Q: The target is a bacterial pyrimidine/purine nucleoside phosphorylase, and the site mixes aromatic rings, charged side chains and exposed backbone. How does a nanobody cover the greasy parts while satisfying polar groups that give up their water?

Target: MSEPTSTYANVTLDPRANVYFDGKCVSHNFHLADGTRKSAGVILPATLNFGTVAPEVMELHSGACRVRLAGGEDWTSYGAGDSFSVPGDSSFDIEVTEAVSYVCHYG

Starting nanobody: DVQLQASGGGSVQAGGSLRLSCVASQNLNSFNNIGWYRQVPGSQRERVALIQGRTTEYAGSVEGRFTISRDNAKNSIYLQMNNLKPEDSAVYYCRAIGGGSYWGQGTQVTVSS

The predicted pose of the binder on its target:
């Protein structure tokens, strides 16, 4: 059993949401005690293309999706307990079939 | 198709201010990154400022002097540029990312000493 890393104590949560793709993806930023920024969010069923600036690690806690990184042709399926990395200044396609809960790690 | 129209460039003396505007053809929430870049002839475009959700980031050379903002009701992205320096002279481009990478036409900023 993976420890649910979604349990975060002593964080500063911004109650104002990030809204992407007309509401298909919604998240909130939070900061750990040491100042590290992360976001926690939901992606609803849809096929979306996200662009990155900083490198990102998408840590999935529920749901089902498949992802194709820019420059690749292959889709990889992910669910709870999985993660995937995206380089900075890149993009990925994500096809969500069951609403995904995630934590995004930057940098 | 996504269109971005930038405006607000011009000539100003060092220490002055300018405000750039960029109007998108669709709702800004359709994108996951929006921002401003600049280019001096003979150089690559450099990122100046961006918005990702509720987070803003700035190039070190402009931090504290430039402010990026957005007005979702007007589908507009702004760059407030204060305390301008000659090295800020460049063509400024707005950019939207999500479902593709889209660029506005440039607007020239010229800062004279």
């Amino acid at each position: 059993m993976s420890e649910p890393t979604s349990t975060y104590a002593n964080v500063t949560l911004d109650p104002r949401a990030n809204v992407y793709f007309d509401g298909k993806c919604v998240s909130h930023n939070f900061h750990l005690a040491d100042g590290t920024r992360k976001s926690a969010g939901v992606i609803l069923p849809a096929t979306l293309n996200f662009g990155t600036v900083a490198p990102e690690v998408m840590e999935l806690h529920s749901g089902a999706c498949r992802v194709r990184l820019a420059g690749g042709e292959d889709w990889t399926s992910y669910g709870a307990g999985d993660s995937f990395s995206v380089p900075g200044d890149s993009s990925f396609d994500i096809e969500v079939t069951e609403a995904v809960s995630y934590v995004c790690h930057y940098g | 198709d996504v269109q971005l129209q930038a405006s607000g460039g011009g000539s100003v003396q060092a220490g002055g201010s300018l405000r750039l505007s960029c109007v998108a053809s669709q709702n800004l929430n359709s994108f996951n990154n929006i921002g401003w870049y600049r280019q001096v002839p003979g150089s690559q475009r450099e990122r100046v400022a961006l918005i990702q959700g509720r987070t803003t980031e700035y190039a070190g050379s402009v931090e504290g002097r430039f402010t990026i903002s957005r007005d979702n009701a007007k589908n507009s992205i702004y760059l407030q540029m204060n305390n301008l320096k000659p090295e800020d002279s460049a063509v400024y481009y707005c950019r939207a990312i999500g479902g593709g990478s889209y660029w506005g036409q440039g607007t020239q900023v010229t800062v004279s000493s």

A: We can weigh each mutant against the parent, meaning the best design so far. All structures and outcomes here are computed, with no experimental confirmation. Numbering runs sequentially along each chain, not by an antibody scheme.

Q: Where does G98T, in CDR3, land relative to the parent?

A: Below it in predicted binding. Threonine, like glycine, only grazes target Phe21 and Asn49, while binder Asn29 loses its backbone hydrogen bond to target Asp22.

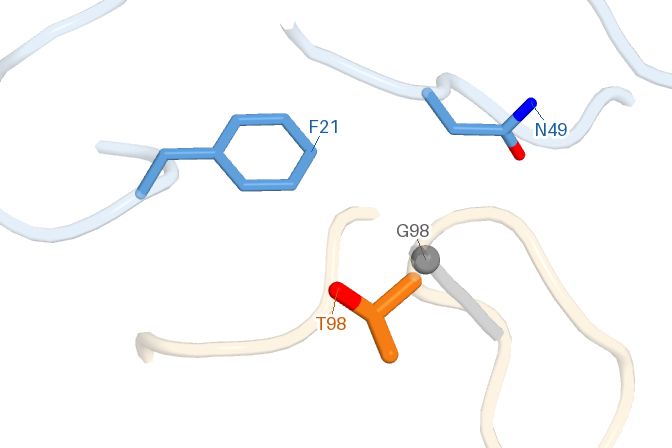
G98T near target Phe21 and Asn49, with the old residue gray, the new one orange and the target's residues blue. The close-ups each come from a single predicted structure, whose polar contacts are dashed; only those that persist from model to model count as bonds in the text.

Q: Would G98E be worth keeping?

A: No, predicted binding declines sharply. Glycine sits lightly against the target, but the glutamate mutant cannot be placed reliably, so no contacts explain the drop.

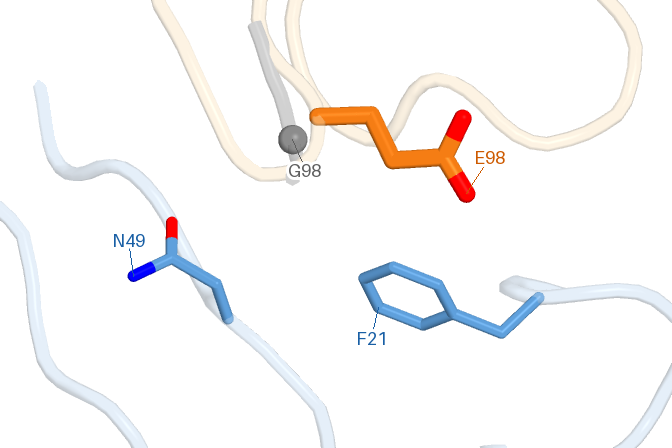
G98E with target Phe21 and Asn49.

Q: Should I expect S30T, in CDR1, to leave binding intact or change it?

A: Expect it to stay about intact. Serine's hydrogen bond to target Asp22 gives way to glancing contact with Phe21 and Asp22, and binder Gly99 loses a hydrogen bond to target Asn49. Those bonds seem dispensable here, but with no gain, Ser30 stays.

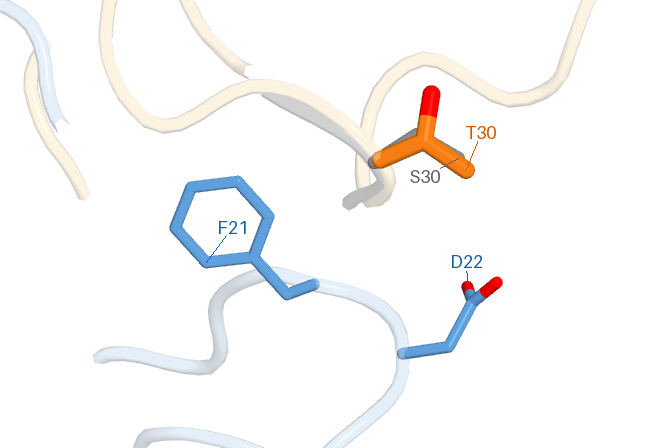
S30T with target Phe21 and Asp22.

Q: Where does the CDR3 mutant I97L land?

A: Far above the parent in the predictions, so it becomes the new parent. Both isomers rest against target Gly51, and binder Asn33 actually loses its hydrogen bond to that residue's backbone. The contacts don't explain the gain, though leucine's branching may fit better over a residue with no side chain.

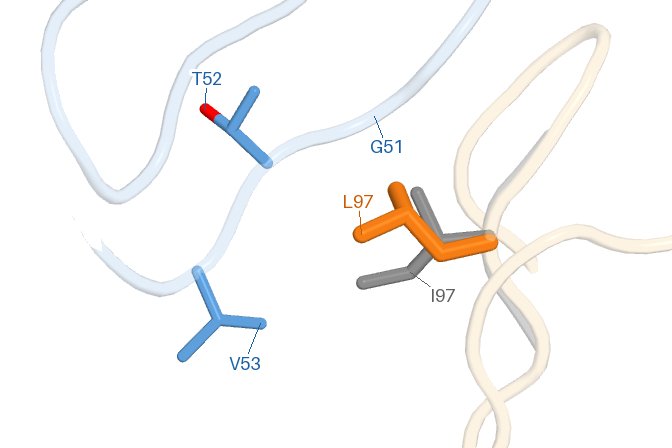
I97L with target Gly51, Thr52 and Val53.

Q: Is N32S, in CDR1, worth adopting?

A: No, modelled binding falls steeply. Asparagine nestles against target Tyr20, Phe21 and Phe50 while hydrogen bonding to the Gly51 backbone. The shorter serine keeps that bond and Phe50, which suggests that reaching Tyr20 and Phe21 matters.

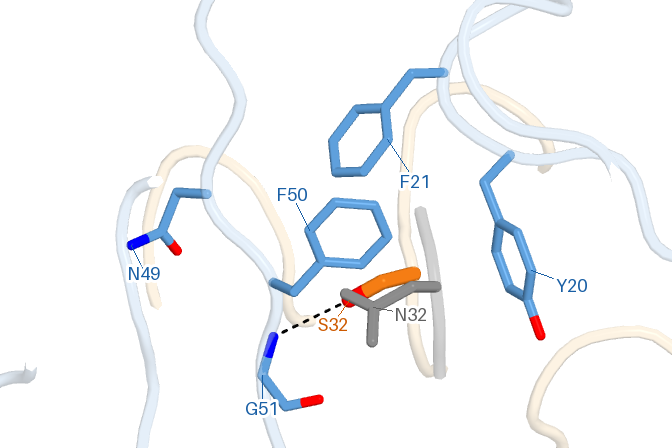
N32S with target Tyr20, Phe21, Phe50 and Gly51.

Q: Would G99N, in CDR3, change binding?

A: Yes, for the better by prediction, and it joins I97L in the parent. The backbone pairing with target Asn49 persists, while the new side chain bonds to that residue's backbone and leans on target Phe21. Binder Gln52 also gains contact with target Tyr20. An amide plausibly suits this spot, where exposed backbone lies beside a ring.

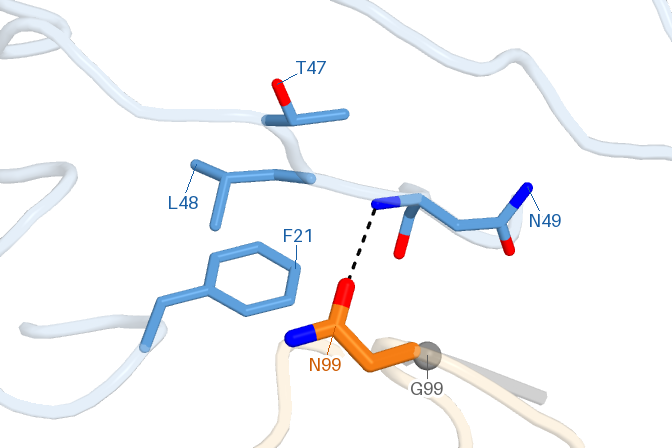
G99N with target Phe21, Leu48 and Asn49.

Q: How does Q52R, in CDR2, compare with that parent?

A: It is predicted to fall far below. Arginine forms a salt bridge with target Glu56 and meets Tyr106, but gives up glutamine's contact with Tyr20. The charge pair may not repay that loss and the cost of accommodating a long, charged side chain.

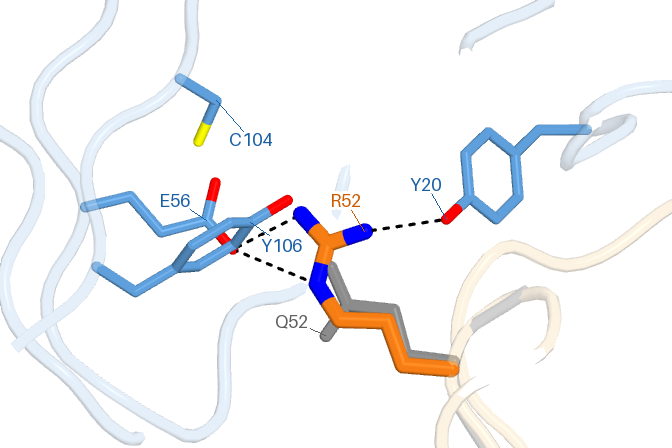
Q52R with target Tyr20, Glu56 and Tyr106.

Q: With Leu97 and Asn99 now flanking it in the binder, would G98T be worth keeping?

A: No, computed binding declines heavily. Threonine merely brushes target Asn49 and Ser91. Meanwhile binder Asn29, Thr55 and Asn99 lose their packing against target Val19, Arg37 and Phe21, respectively, suggesting a shift across the interface.

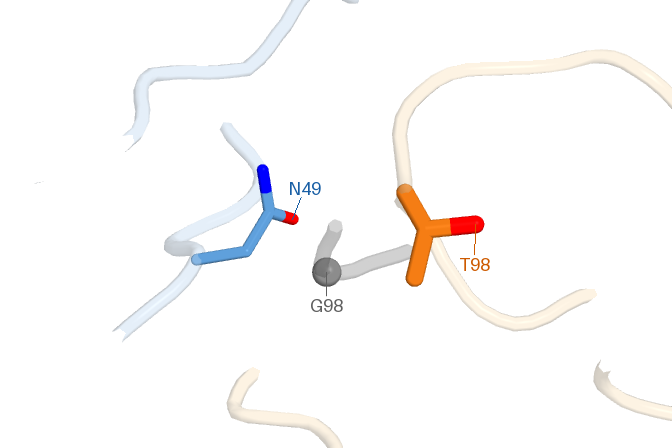
G98T near target Asn49, with the old binder laid onto the new pose.

Q: Should I expect N32M to leave binding intact?

A: No, expect a large change for the worse. Methionine still touches target Tyr20 and Phe50 but loses Phe21 and the bond to the Gly51 backbone, and binder Gln52 slips off target Tyr20. Both serine and methionine forfeit target Phe21, so asparagine's particular fit seems to count for more than greasiness.

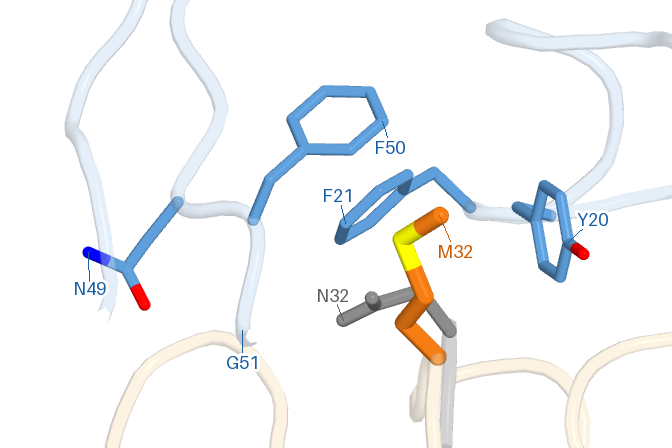
N32M with target Tyr20, Phe21, Phe50 and Gly51.

Q: Where does N29D, in the binder's CDR1, land?

A: On par in predicted binding, so the parent stands. Aspartate lies against target Val19 and pairs its backbone with those of Phe21 and Asp22, just as asparagine does. Such bonds need no particular side chain.

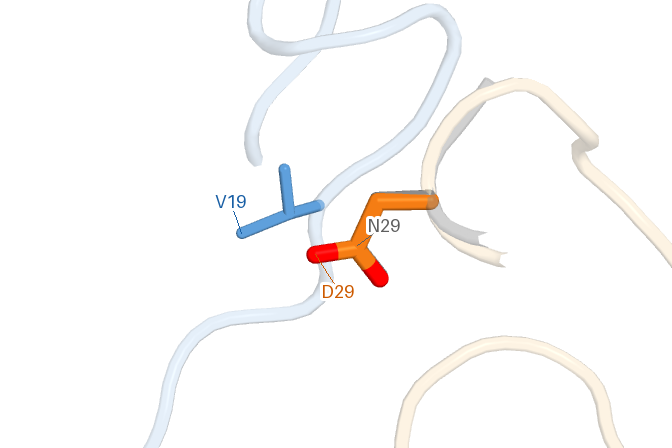
N29D with target Val19.

Q: If G98M were adopted, would it help?

A: No, predicted binding drops a long way. Methionine only skims target Asn49, and neighbouring binder Asn99 loses both its contact with target Phe21 and its backbone pairing with Asn49.

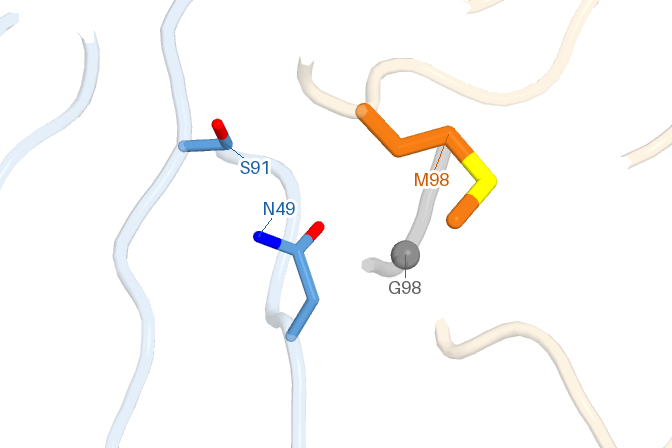
G98M near target Asn49 and Ser91, with the old binder overlaid on the new pose.

Q: Does T55D, in CDR2, preserve binding or change it?

A: It changes modelled binding for the worse. Aspartate keeps threonine's hydrogen bond to target Asn29 and its contact with target Arg37, even adding a salt bridge to the latter. The contacts don't account for the decline; stripping water from a carboxylate may cost more than the bridge returns.

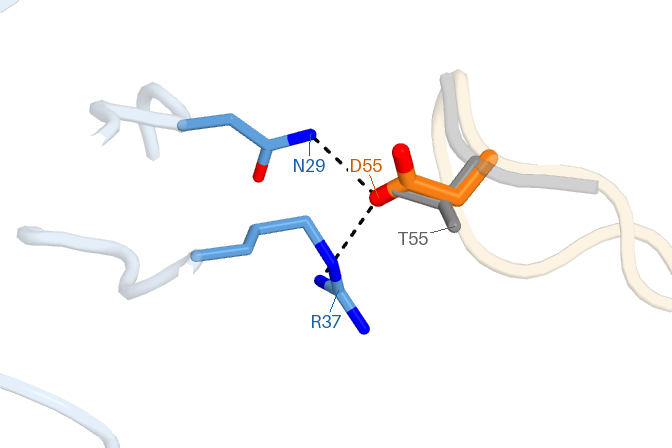
T55D with target Asn29 and Arg37.

Q: Where does G98I stand against the parent?

A: Far below it, by prediction. Isoleucine remains as peripheral to target Phe21 and Asn49 as glycine, while binder Asn99 again loses its ring contact and backbone pairing with those residues.

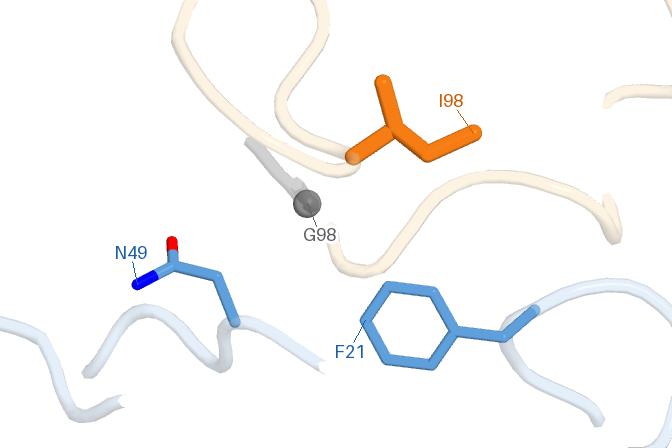
G98I with target Phe21 and Asn49.

Q: Would L50T, in CDR2, be worth keeping?

A: Yes, predicted binding improves, and the edit is carried forward. Leucine presses against target Val53, whereas the smaller, more polar threonine hardly reaches it. Why less contact helps is unclear.

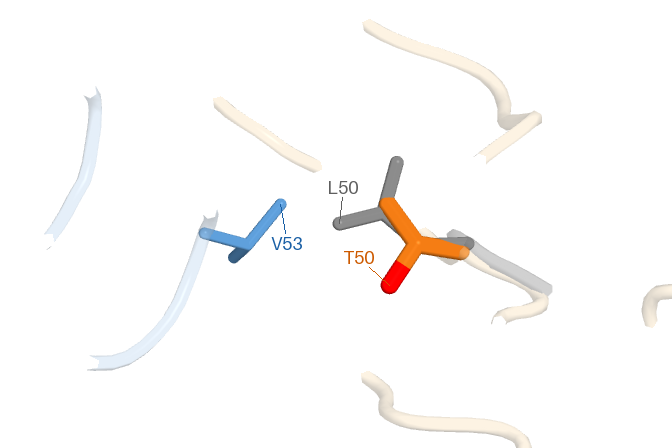
L50T with target Val53.

Q: Should I expect G53K, also in CDR2, to alter binding?

A: Yes, expect it to be far worse. Glycine lies just within reach of target Asn18 and Tyr20, and the lysine mutant has no trustworthy modelled arrangement. Crowding or a need for glycine's flexibility is possible, but only a guess.

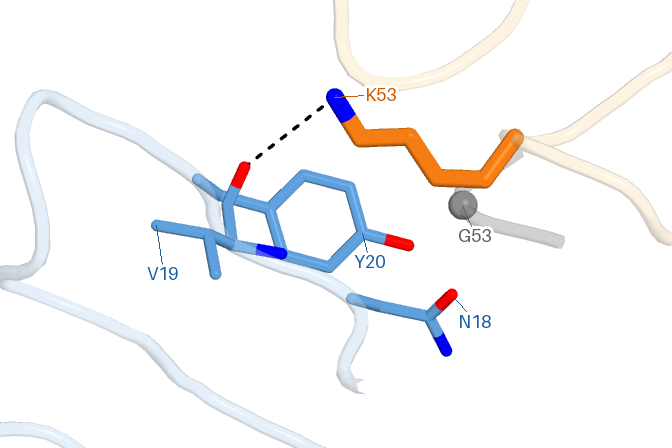
G53K with target Asn18, Val19 and Tyr20.

Q: Where does the binder's N29Y land?

A: About level in the predictions, so the parent is retained. Tyrosine preserves the contact with target Val19 and the backbone bonds to Phe21 and Asp22, while binder Asn27 gains a hydrogen bond to target Asp22. As with aspartate, the backbone appears to do the work.

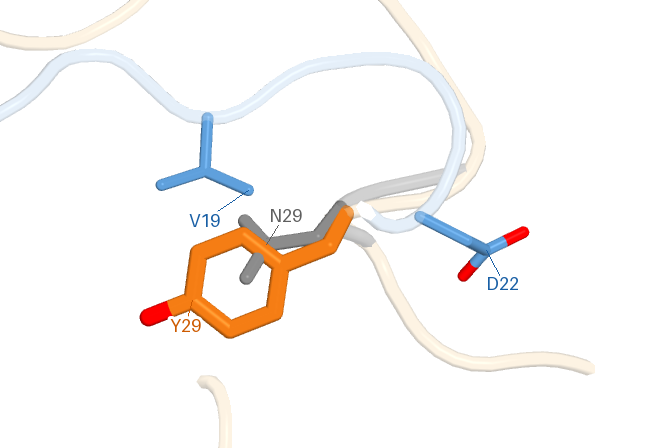
N29Y with target Val19 and Asp22.

Q: Which design comes out best overall?

A: L50T/I97L/G99N, with a confidently modelled interface and far better predicted binding than the start.

Its sequence: DVQLQASGGGSVQAGGSLRLSCVASQNLNSFNNIGWYRQVPGSQRERVATIQGRTTEYAGSVEGRFTISRDNAKNSIYLQMNNLKPEDSAVYYCRALGNGSYWGQGTQVTVSS

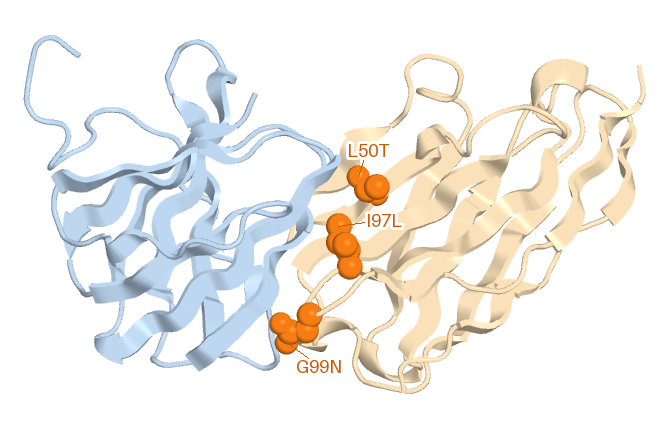
The final complex, with the target pale blue, the binder pale orange and the side chains of L50T/I97L/G99N as orange spheres.

Q: So what does this target want from a binder?

A: The predictions favor neutral amides that lie against its rings while making hydrogen bonds. Binder Asn32 spans target Tyr20, Phe21 and Phe50 and bonds to the Gly51 backbone. Binder Asn99 links target Phe21 and Asn49, and binder Gln52 links target Tyr20 and Glu56.

They also favor leucine at binder position 97, over target Gly51, and threonine at binder positions 50 and 55. Binder position 29 tolerates quite different side chains, probably because it bonds through its backbone, and position 30 accepts serine or threonine.

The predictions argue against replacing binder Gly98, where every substitution tried does worse, perhaps because the loop needs glycine's small size or flexibility. They also disfavor lysine at binder position 53, and charged replacements at 52 and 55, where a new salt bridge comes with weaker predicted binding.